# Mutating a nanobody against a DUF4176 domain-containing protein

The target was a DUF4176 domain-containing protein from Eubacteriales.

Target sequence: MVMNKKIEQLLPIGTVVRIKGAKKRIMIHGIMIKIGDTNYDYAGVLYPEGLLGTESQIAFQAEDIDKIDFIGFIDAERQAFIAEQVIKQESEESNE

Starting nanobody, numbered sequentially along the chain: EVQLVESGGGLVQAGGSLRLSCAASGSDFALYEKRWYRQAPGKQRELVASISISGRTNYVDSVKGRFTISRDNAENTLYLQMNSLKPEDTAVYYCWDPRIGLGGTPYWGQGTQVTVSS

Here is the predicted structure of the unmutated complex.
């Protein structure tokens, strides 16, 4: 199992992206998502529709992104959260 | 709600080819990763191939170079082209959709049997 090692490069929630080969845009509302045995970089919803129901959420990887149309909000609180996730990942790798 | 129906399985001699299809219902087929899994008798279900929402593909090592996953978004159909088949490929093949259905699990098709005779 290979974990995503670029946590610092993850886009903030609220970011709106275009996916390679897709017509609709996605707004990111989650990062570092695990579904079953698969880790995904992002989860999001269709822009502008948003969350239409439990099945309208889309998980994807950074490699699926074609373009960024809007970068979500970044502040000290968000950066602290990311720093904690990096430390947590490094701690888990050291203990293994 | 998502419904998945596999077809194209059957009996084939080793070295032969089969093309599996998975007809999908529901909206937004193109927006979701798709996968083929297989389950041989007495074994756990295993991932065979995946195709991401952008078309990026991945395969388990045992099928690389022999199997090709693809999809036709206009027809809402997922495909698995299986070439150079081996007896070890004998299994029920399932398509998979990541959308969480009732009970919080992804959707599975009913499966299609592939039998490869030596």
């Amino acid at each position: 199992m290979v974990m995503n090692k670029k946590i610092e490069q993850l886009l903030p929630i609220g970011t709106v992206v275009r996916i390679k080969g897709a017509k609709k845009r996605i707004m990111i509302h989650g990062i570092m998502i695990k579904i079953g045995d698969t880790n995904y970089d992002y989860a999001g919803v269709l822009y502008p529709e948003g969350l239409l129901g439990t099945e309208s959420q889309i998980a994807f990887q950074a490699e699926d992104i074609d373009k960024i149309d809007f970068i979500g909000f970044i502040d000290a609180e968000r950066q602290a959260f990311i720093a904690e996730q990096v430390i947590k990942q490094e701690s888990e790798e050291s203990n293994e | 709600e998502v419904q998945l129906v596999e077809s194209g399985g059957g009996l084939v001699q080793a070295g032969g080819s089969l093309r599996l299809s998975c007809a999908a219902s529901g909206s937004d087929f193109a927006l979701y990763e798709k996968r083929w899994y297989r389950q041989a008798p007495g074994k756990q279900r295993e991932l065979v191939a995946s195709i991401s929402i952008s078309g990026r593909t991945n395969y388990v090592d045992s099928v690389k170079g022999r199997f090709t996953i693809s999809r036709d978004n206009a027809e809402n159909t997922l495909y698995l082209q299986m070439n150079s088949l081996k007896p070890e490929d004998t299994a029920v093949y399932y398509c998979w959709d990541p959308r969480i259905g009732l009970g919080g699990t992804p959707y599975w098709g009913q499966g299609t049997q592939v039998t490869v005779s030596s």

All structures and binding effects described here were computed, not measured.

## E to V at position 33, S to R at position 54

When these mutations were applied to the binder, predicted binding went down. They removed a negative charge from CDR1 and added a positive one to CDR2. Neither the starting nanobody nor the mutant could be placed reliably on the target, so the cause was unclear. The starting sequence remained the working design.

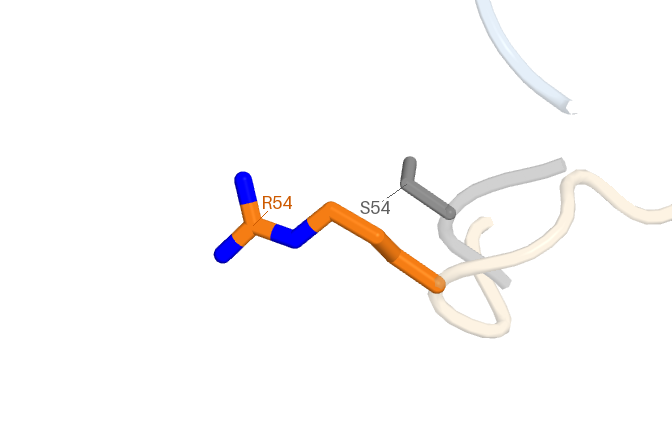
S to R at position 54, with the old binder laid onto the new pose and no target residue near enough to draw (in close-ups, old side chains are gray, new ones orange and target residues blue). In every panel, a dashed line is a polar contact in that particular model; the discussion ignores those that don't recur across predictions.

## L to S at position 31, S to R at position 54, R to H at position 56

Within the binder, these changes decreased its computed affinity for the target. CDR1 lost a hydrophobic side chain, and CDR2's arginine effectively moved two places. Placement stayed uncertain, leaving no contacts to interpret, and the mutant was dropped.

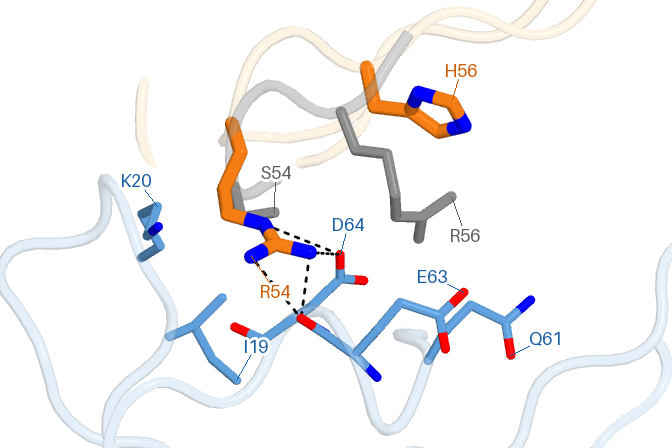
S to R at position 54 and R to H at position 56, with target I19, K20, Q61, E63 and D64.

## Y to Q at position 32, E to M at position 33, Y to F at position 107

According to the prediction, this combination made the binder worse at holding the target. It removed an aromatic ring and a charge from CDR1 and a hydroxyl from CDR3. Without a dependable pose, none could be singled out, and none was kept.

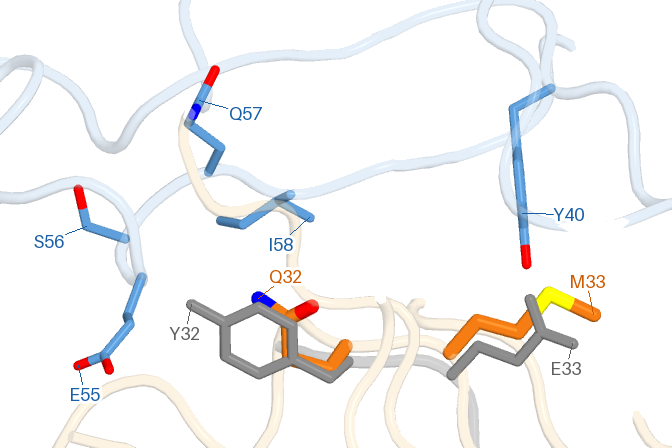
Y to Q at position 32 and E to M at position 33, with target Y40, E55, Q57 and I58.

## D to F at position 28, R to N at position 56, I to R at position 100

With these mutations, expected binding fell. Each altered the charge of a different CDR, but the model still found no convincing way to dock the binder. The starting sequence stayed in place.

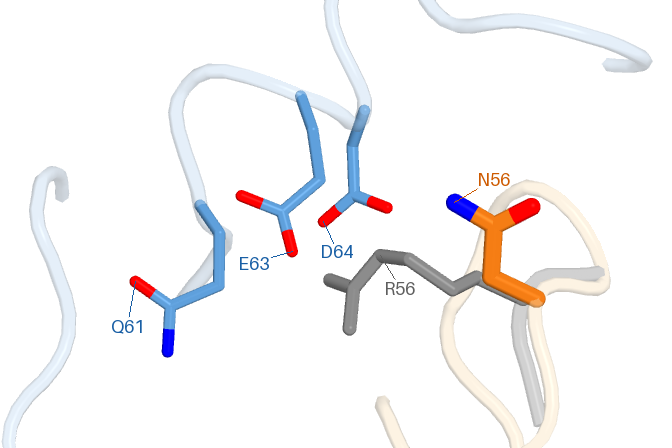
R to N at position 56, with target Q61, E63 and D64.

## Y to F at position 32, I to G at position 53, I to M at position 100

These changes lowered the binder's predicted affinity. CDR1 lost a hydroxyl, CDR2 lost a whole side chain, and CDR3 gained a more flexible one. The complex was again too uncertain to explain the result, and the mutant was set aside.

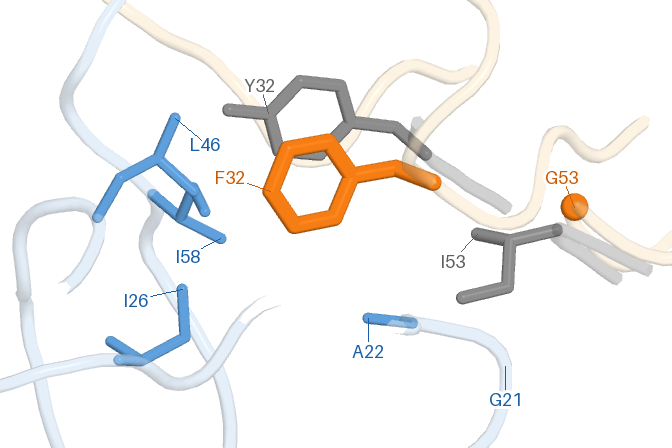
Y to F at position 32 and I to G at position 53, with the old binder laid onto the new pose near target A22, I26, L46 and I58.

## P to R at position 98, I to M at position 100

According to the prediction, this CDR3 pair made the binder better at holding the target, and a credible pose emerged. Binder R98 rested against target I35, a strand residue, while binder M100 lay against target I35 and Q57. Removing proline may have freed the loop, and both long side chains could plausibly mold around an isoleucine, but their contributions were not separated. This mutant became the working design.

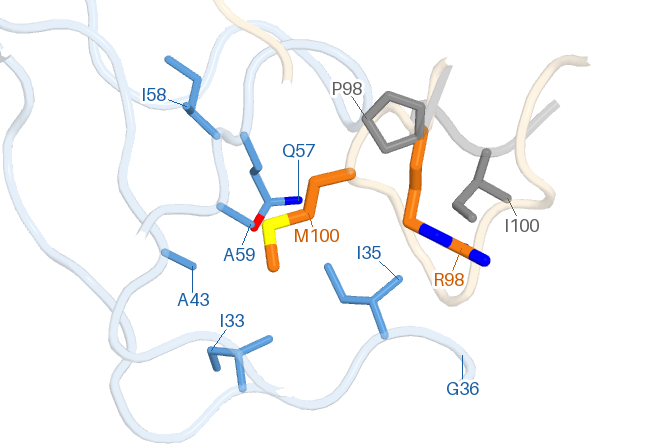
P to R at position 98 and I to M at position 100, with the old binder laid onto the new pose near target I35, A43, Q57 and I58.

## I to V at position 53

When I to V at position 53 was applied, predicted binding went down. In CDR2, I53 had nestled against the target's hydrophobic strand residues I19, I58 and F60, as well as D64. Valine, one carbon smaller, kept only D64, suggesting that it was too short to reach the nonpolar patch. Isoleucine was retained.

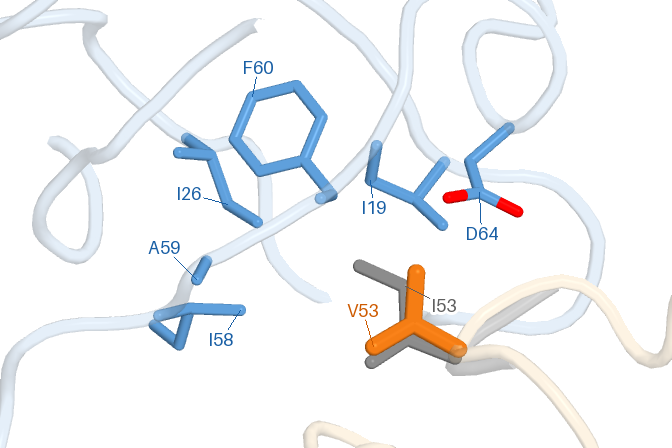
I to V at position 53, with target I19, I58, F60 and D64.

## E to H at position 33, S to Y at position 54, R to Y at position 56

Together, these changes sharply decreased computed affinity, and the pose became unreliable. Binder E33 had hydrogen-bonded to target Y40. Binder S54 had touched target K20 and hydrogen-bonded to D64, while binder R56 had formed a salt bridge with that same aspartate. Replacing these polar partners with rings probably disrupted too much at once. The working design was unchanged.

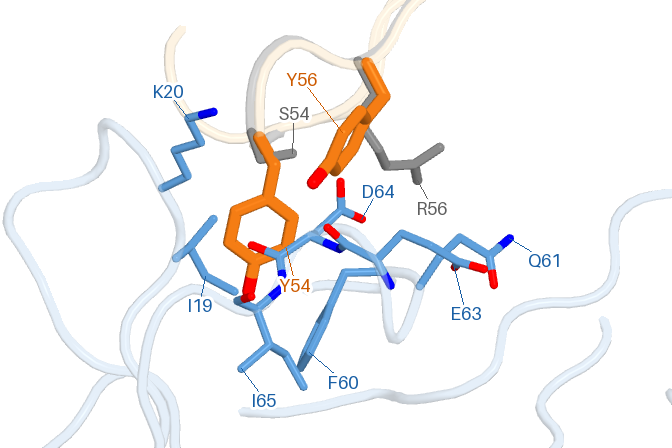
S to Y at position 54 and R to Y at position 56, with the mutant laid onto the earlier pose near target K20, Q61, E63 and D64.

## R to K at position 98, M to W at position 100, L to E at position 102

According to the prediction, these CDR3 mutations left the binder worse at holding the target. Binder K98 still met target I35, and W100 kept methionine's partners while adding target A43. Binder L102 had only grazed target T54, and E102 found no lasting partner. These small shifts did not clearly explain the decline, and the mutant was discarded.

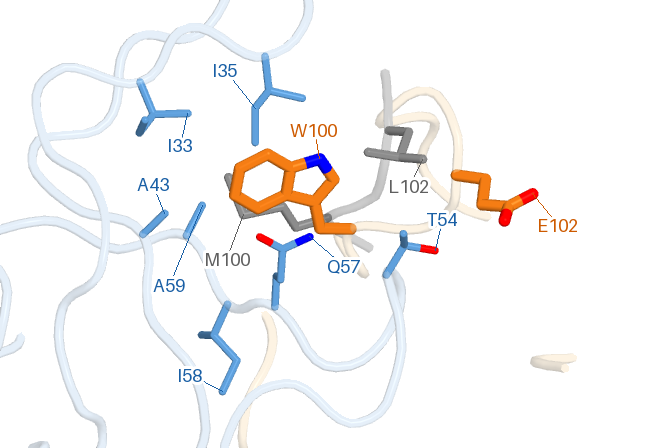
M to W at position 100 and L to E at position 102, with target I35, A43, T54 and Q57.

## R to G at position 56

Applying R to G at position 56 reduced expected binding. Binder R56 had lain along target Q61 and E63 and paired its charge with D64, whereas glycine made no persistent contact. With E63 and D64 forming an acidic spot on a target helix, a long, positive side chain seemed well suited here. Arginine stayed.

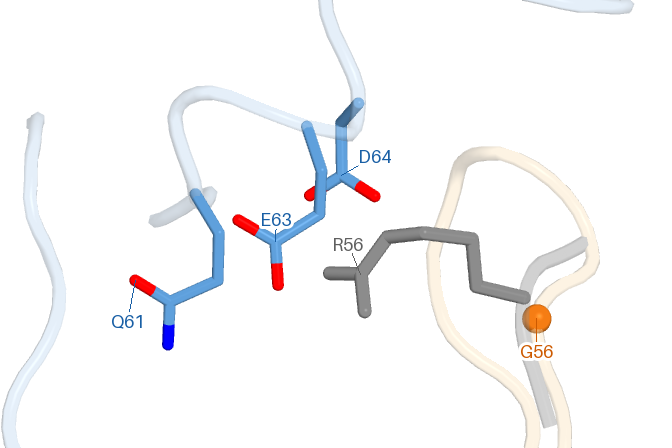
R to G at position 56, with target Q61, E63 and D64.

## R to W at position 35

Within the binder, R to W at position 35 decreased predicted affinity. The CDR1 arginine had hydrogen-bonded to target T38, but tryptophan merely brushed T38 and Y40. The rigid ring apparently could not replace a flexible hydrogen-bond donor, so R35 was kept.

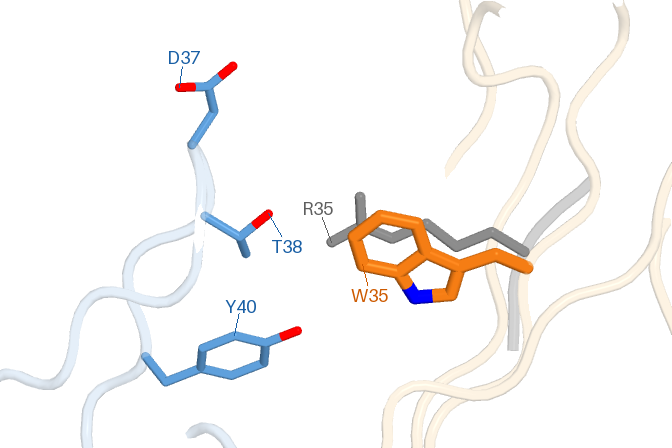
R to W at position 35, with target D37, T38 and Y40.

## L to W at position 31

According to the prediction, L to W at position 31 made the binder better at holding the target. In CDR1, leucine had touched target L46 and I58. Tryptophan kept both and extended to I19, A22, K24 and I26, probably filling a broad, mostly nonpolar surface that leucine had left partly uncovered.

Elsewhere, binder R98 gained a salt bridge with target D37 and hydrogen bonds to T38 and the backbone of I35. The mutant became the working design.

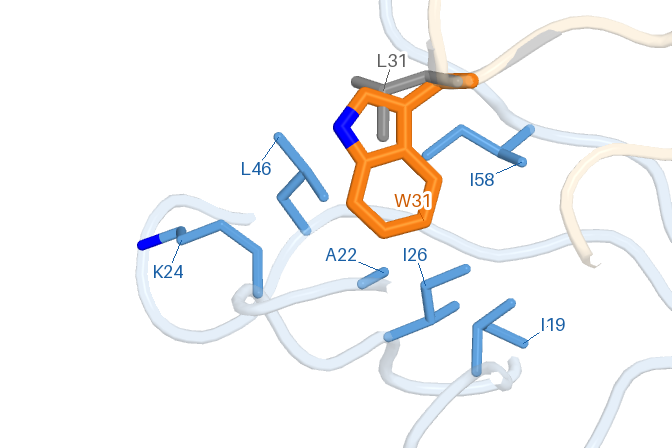
L to W at position 31, with target I19, A22, K24, I26, L46 and I58.

## Y to L at position 32, S to G at position 52, R to K at position 98

When these mutations were applied, predicted binding fell steeply and the binder could no longer be placed with confidence. Binder Y32 had hydrogen-bonded to the backbone of target E55, and binder S52 to target D64. Binder R98 had made polar contacts with target I35, D37, T38 and Y40. Leucine and glycine lack side-chain hydrogen-bonding groups, and lysine is less versatile than arginine, so the losses may have compounded. None was carried forward.

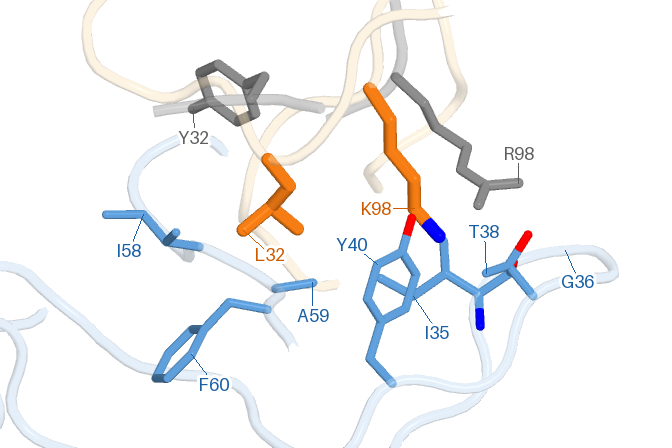
R to K at position 98 and Y to L at position 32, with the mutant laid onto the earlier pose near target I35, T38, Y40 and I58.

## W to F at position 31, Y to H at position 32, R to L at position 98

This set of changes increased the binder's computed affinity. Binder F31 covered the same target residues as tryptophan except I19. Binder H32 gave up the backbone hydrogen bond and only skimmed target E55, Q57 and I58. Binder L98 traded arginine's polar network for nonpolar contact with target I35 and Y40.

Around them, binder E33 settled against target Y40, binder R35 gained a hydrogen bond to it, and binder I53 picked up target I58, while binder M100 lost target A43 and I58. The interface may have seated more comfortably overall, but no single mutation could be credited. All three entered the working design.

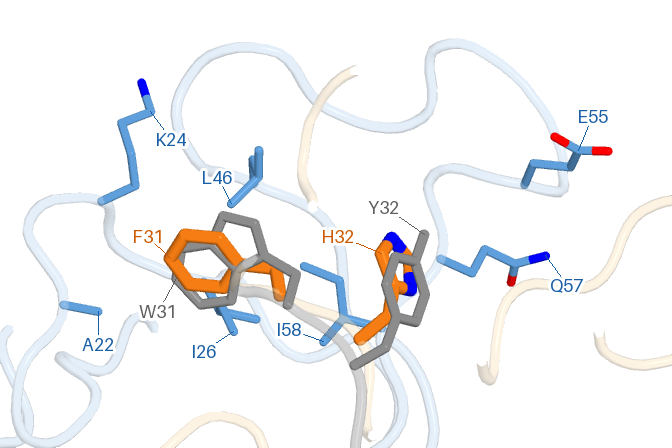
W to F at position 31 and Y to H at position 32, with target A22, K24, I26, L46, E55 and I58.

## L to R at position 98

According to the prediction, L to R at position 98 made the binder no better or worse at holding the target. Arginine kept target I35 and Y40 and added A59, without recovering its earlier polar network, while binder E33 lost its close packing with Y40. Either side chain apparently covered this spot adequately, suggesting that leucine alone had not driven the preceding gain. L98 stayed.

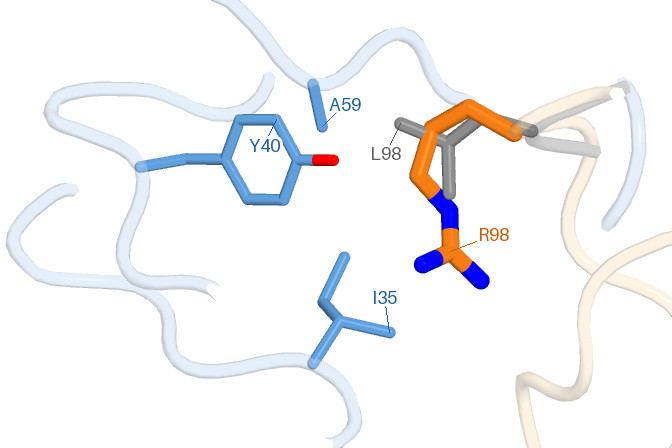
L to R at position 98, with target I35, Y40 and A59.

## L to Y at position 102

With L to Y at position 102, expected binding stayed about flat. Both CDR3 side chains leaned on target T54, and the larger ring found no further partner. The working design kept leucine.

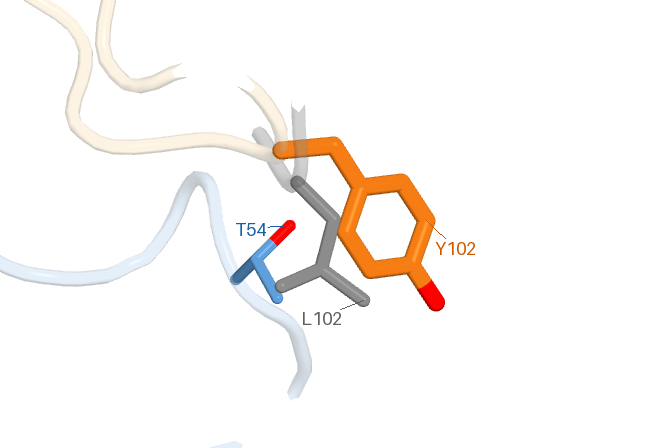
L to Y at position 102, with target T54.

## M to L at position 100

Within the binder, M to L at position 100 did not appreciably alter predicted affinity. Both residues sat against target I35, and binder H32 drew closer to target I58. A medium-sized hydrophobic side chain seemed sufficient here, and methionine was retained.

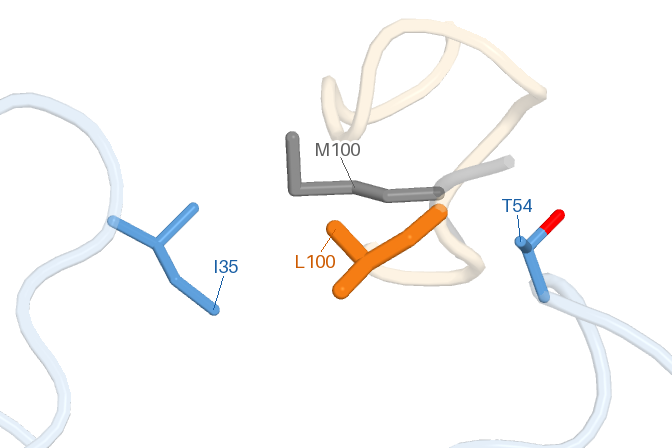
M to L at position 100, with target I35 and T54.

## S to W at position 54

According to the prediction, S to W at position 54 made the binder far worse at holding the target, and no trustworthy pose remained. The CDR2 serine had fitted against target K20 and D64, hydrogen-bonding to the latter. Tryptophan probably crowded this site as well as removing the hydroxyl, consistent with the earlier decline of the mutant carrying Y54. Serine stayed.

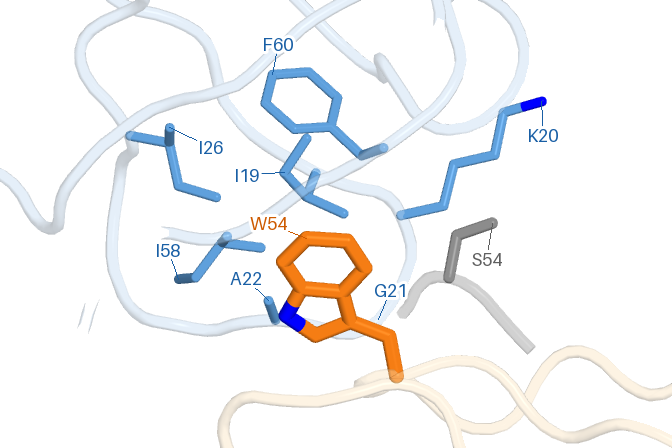
S to W at position 54, with target I19, K20, A22, I58 and F60.

## L to P at position 102

When L to P at position 102 was applied, predicted binding went up. Leucine had rested on target T54, whereas proline made only glancing contact with target E55, so local contacts did not explain the gain. Proline restricts the backbone and may have steadied CDR3 in a useful shape. Meanwhile, binder F31 gained contact with target I19. The mutation was kept.

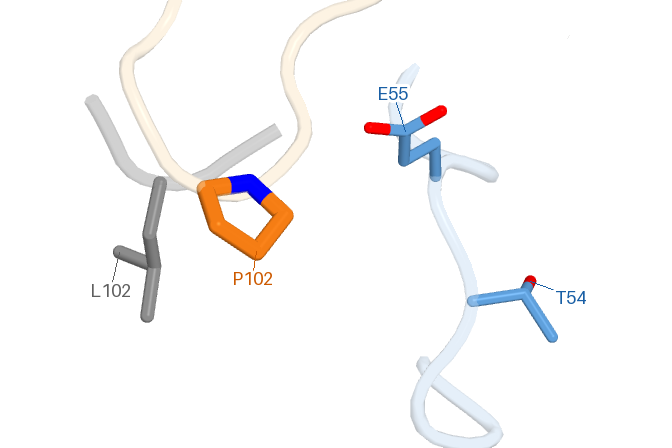
L to P at position 102, with target T54 and E55.

## The resulting design

That mutant was the best overall, with a confidently modelled interface and far better predicted binding than the start. It carried L to F at position 31, Y to H at position 32, P to L at position 98, I to M at position 100 and L to P at position 102.

Final sequence: EVQLVESGGGLVQAGGSLRLSCAASGSDFAFHEKRWYRQAPGKQRELVASISISGRTNYVDSVKGRFTISRDNAENTLYLQMNSLKPEDTAVYYCWDLRMGPGGTPYWGQGTQVTVSS

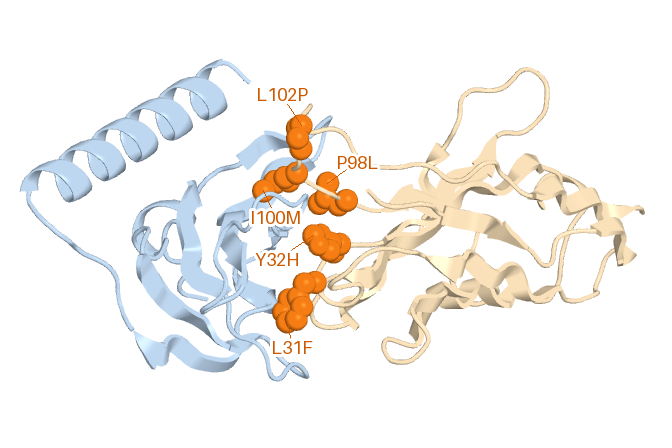
The whole final complex, with the target pale blue, the binder pale orange and side chains that differ from the start as orange spheres.

## What the predictions favored

The predictions favored thorough coverage of the target's hydrophobic patch around I19, I26, L46, I58 and F60, using an aromatic residue at binder position 31 and isoleucine at 53. Target I35 suited nonpolar contact from CDR3, with leucine or arginine at binder position 98 and methionine or leucine at 100. Proline was preferred at 102, possibly for loop shape.

Polar contacts framed this packing. Target D64 took hydrogen bonds from the binder's small S52 and S54 and a salt bridge from R56. Target Y40 hydrogen-bonded to binder E33 and R35, with R35 also reaching target T38. Binder Y107 hydrogen-bonded to target E55 in the final model, though it was never tested alone.

The clearest mutation to avoid was a bulky ring at binder position 54. The predictions also disfavored shortening I53, removing the side chain of R56 and replacing R35 with tryptophan.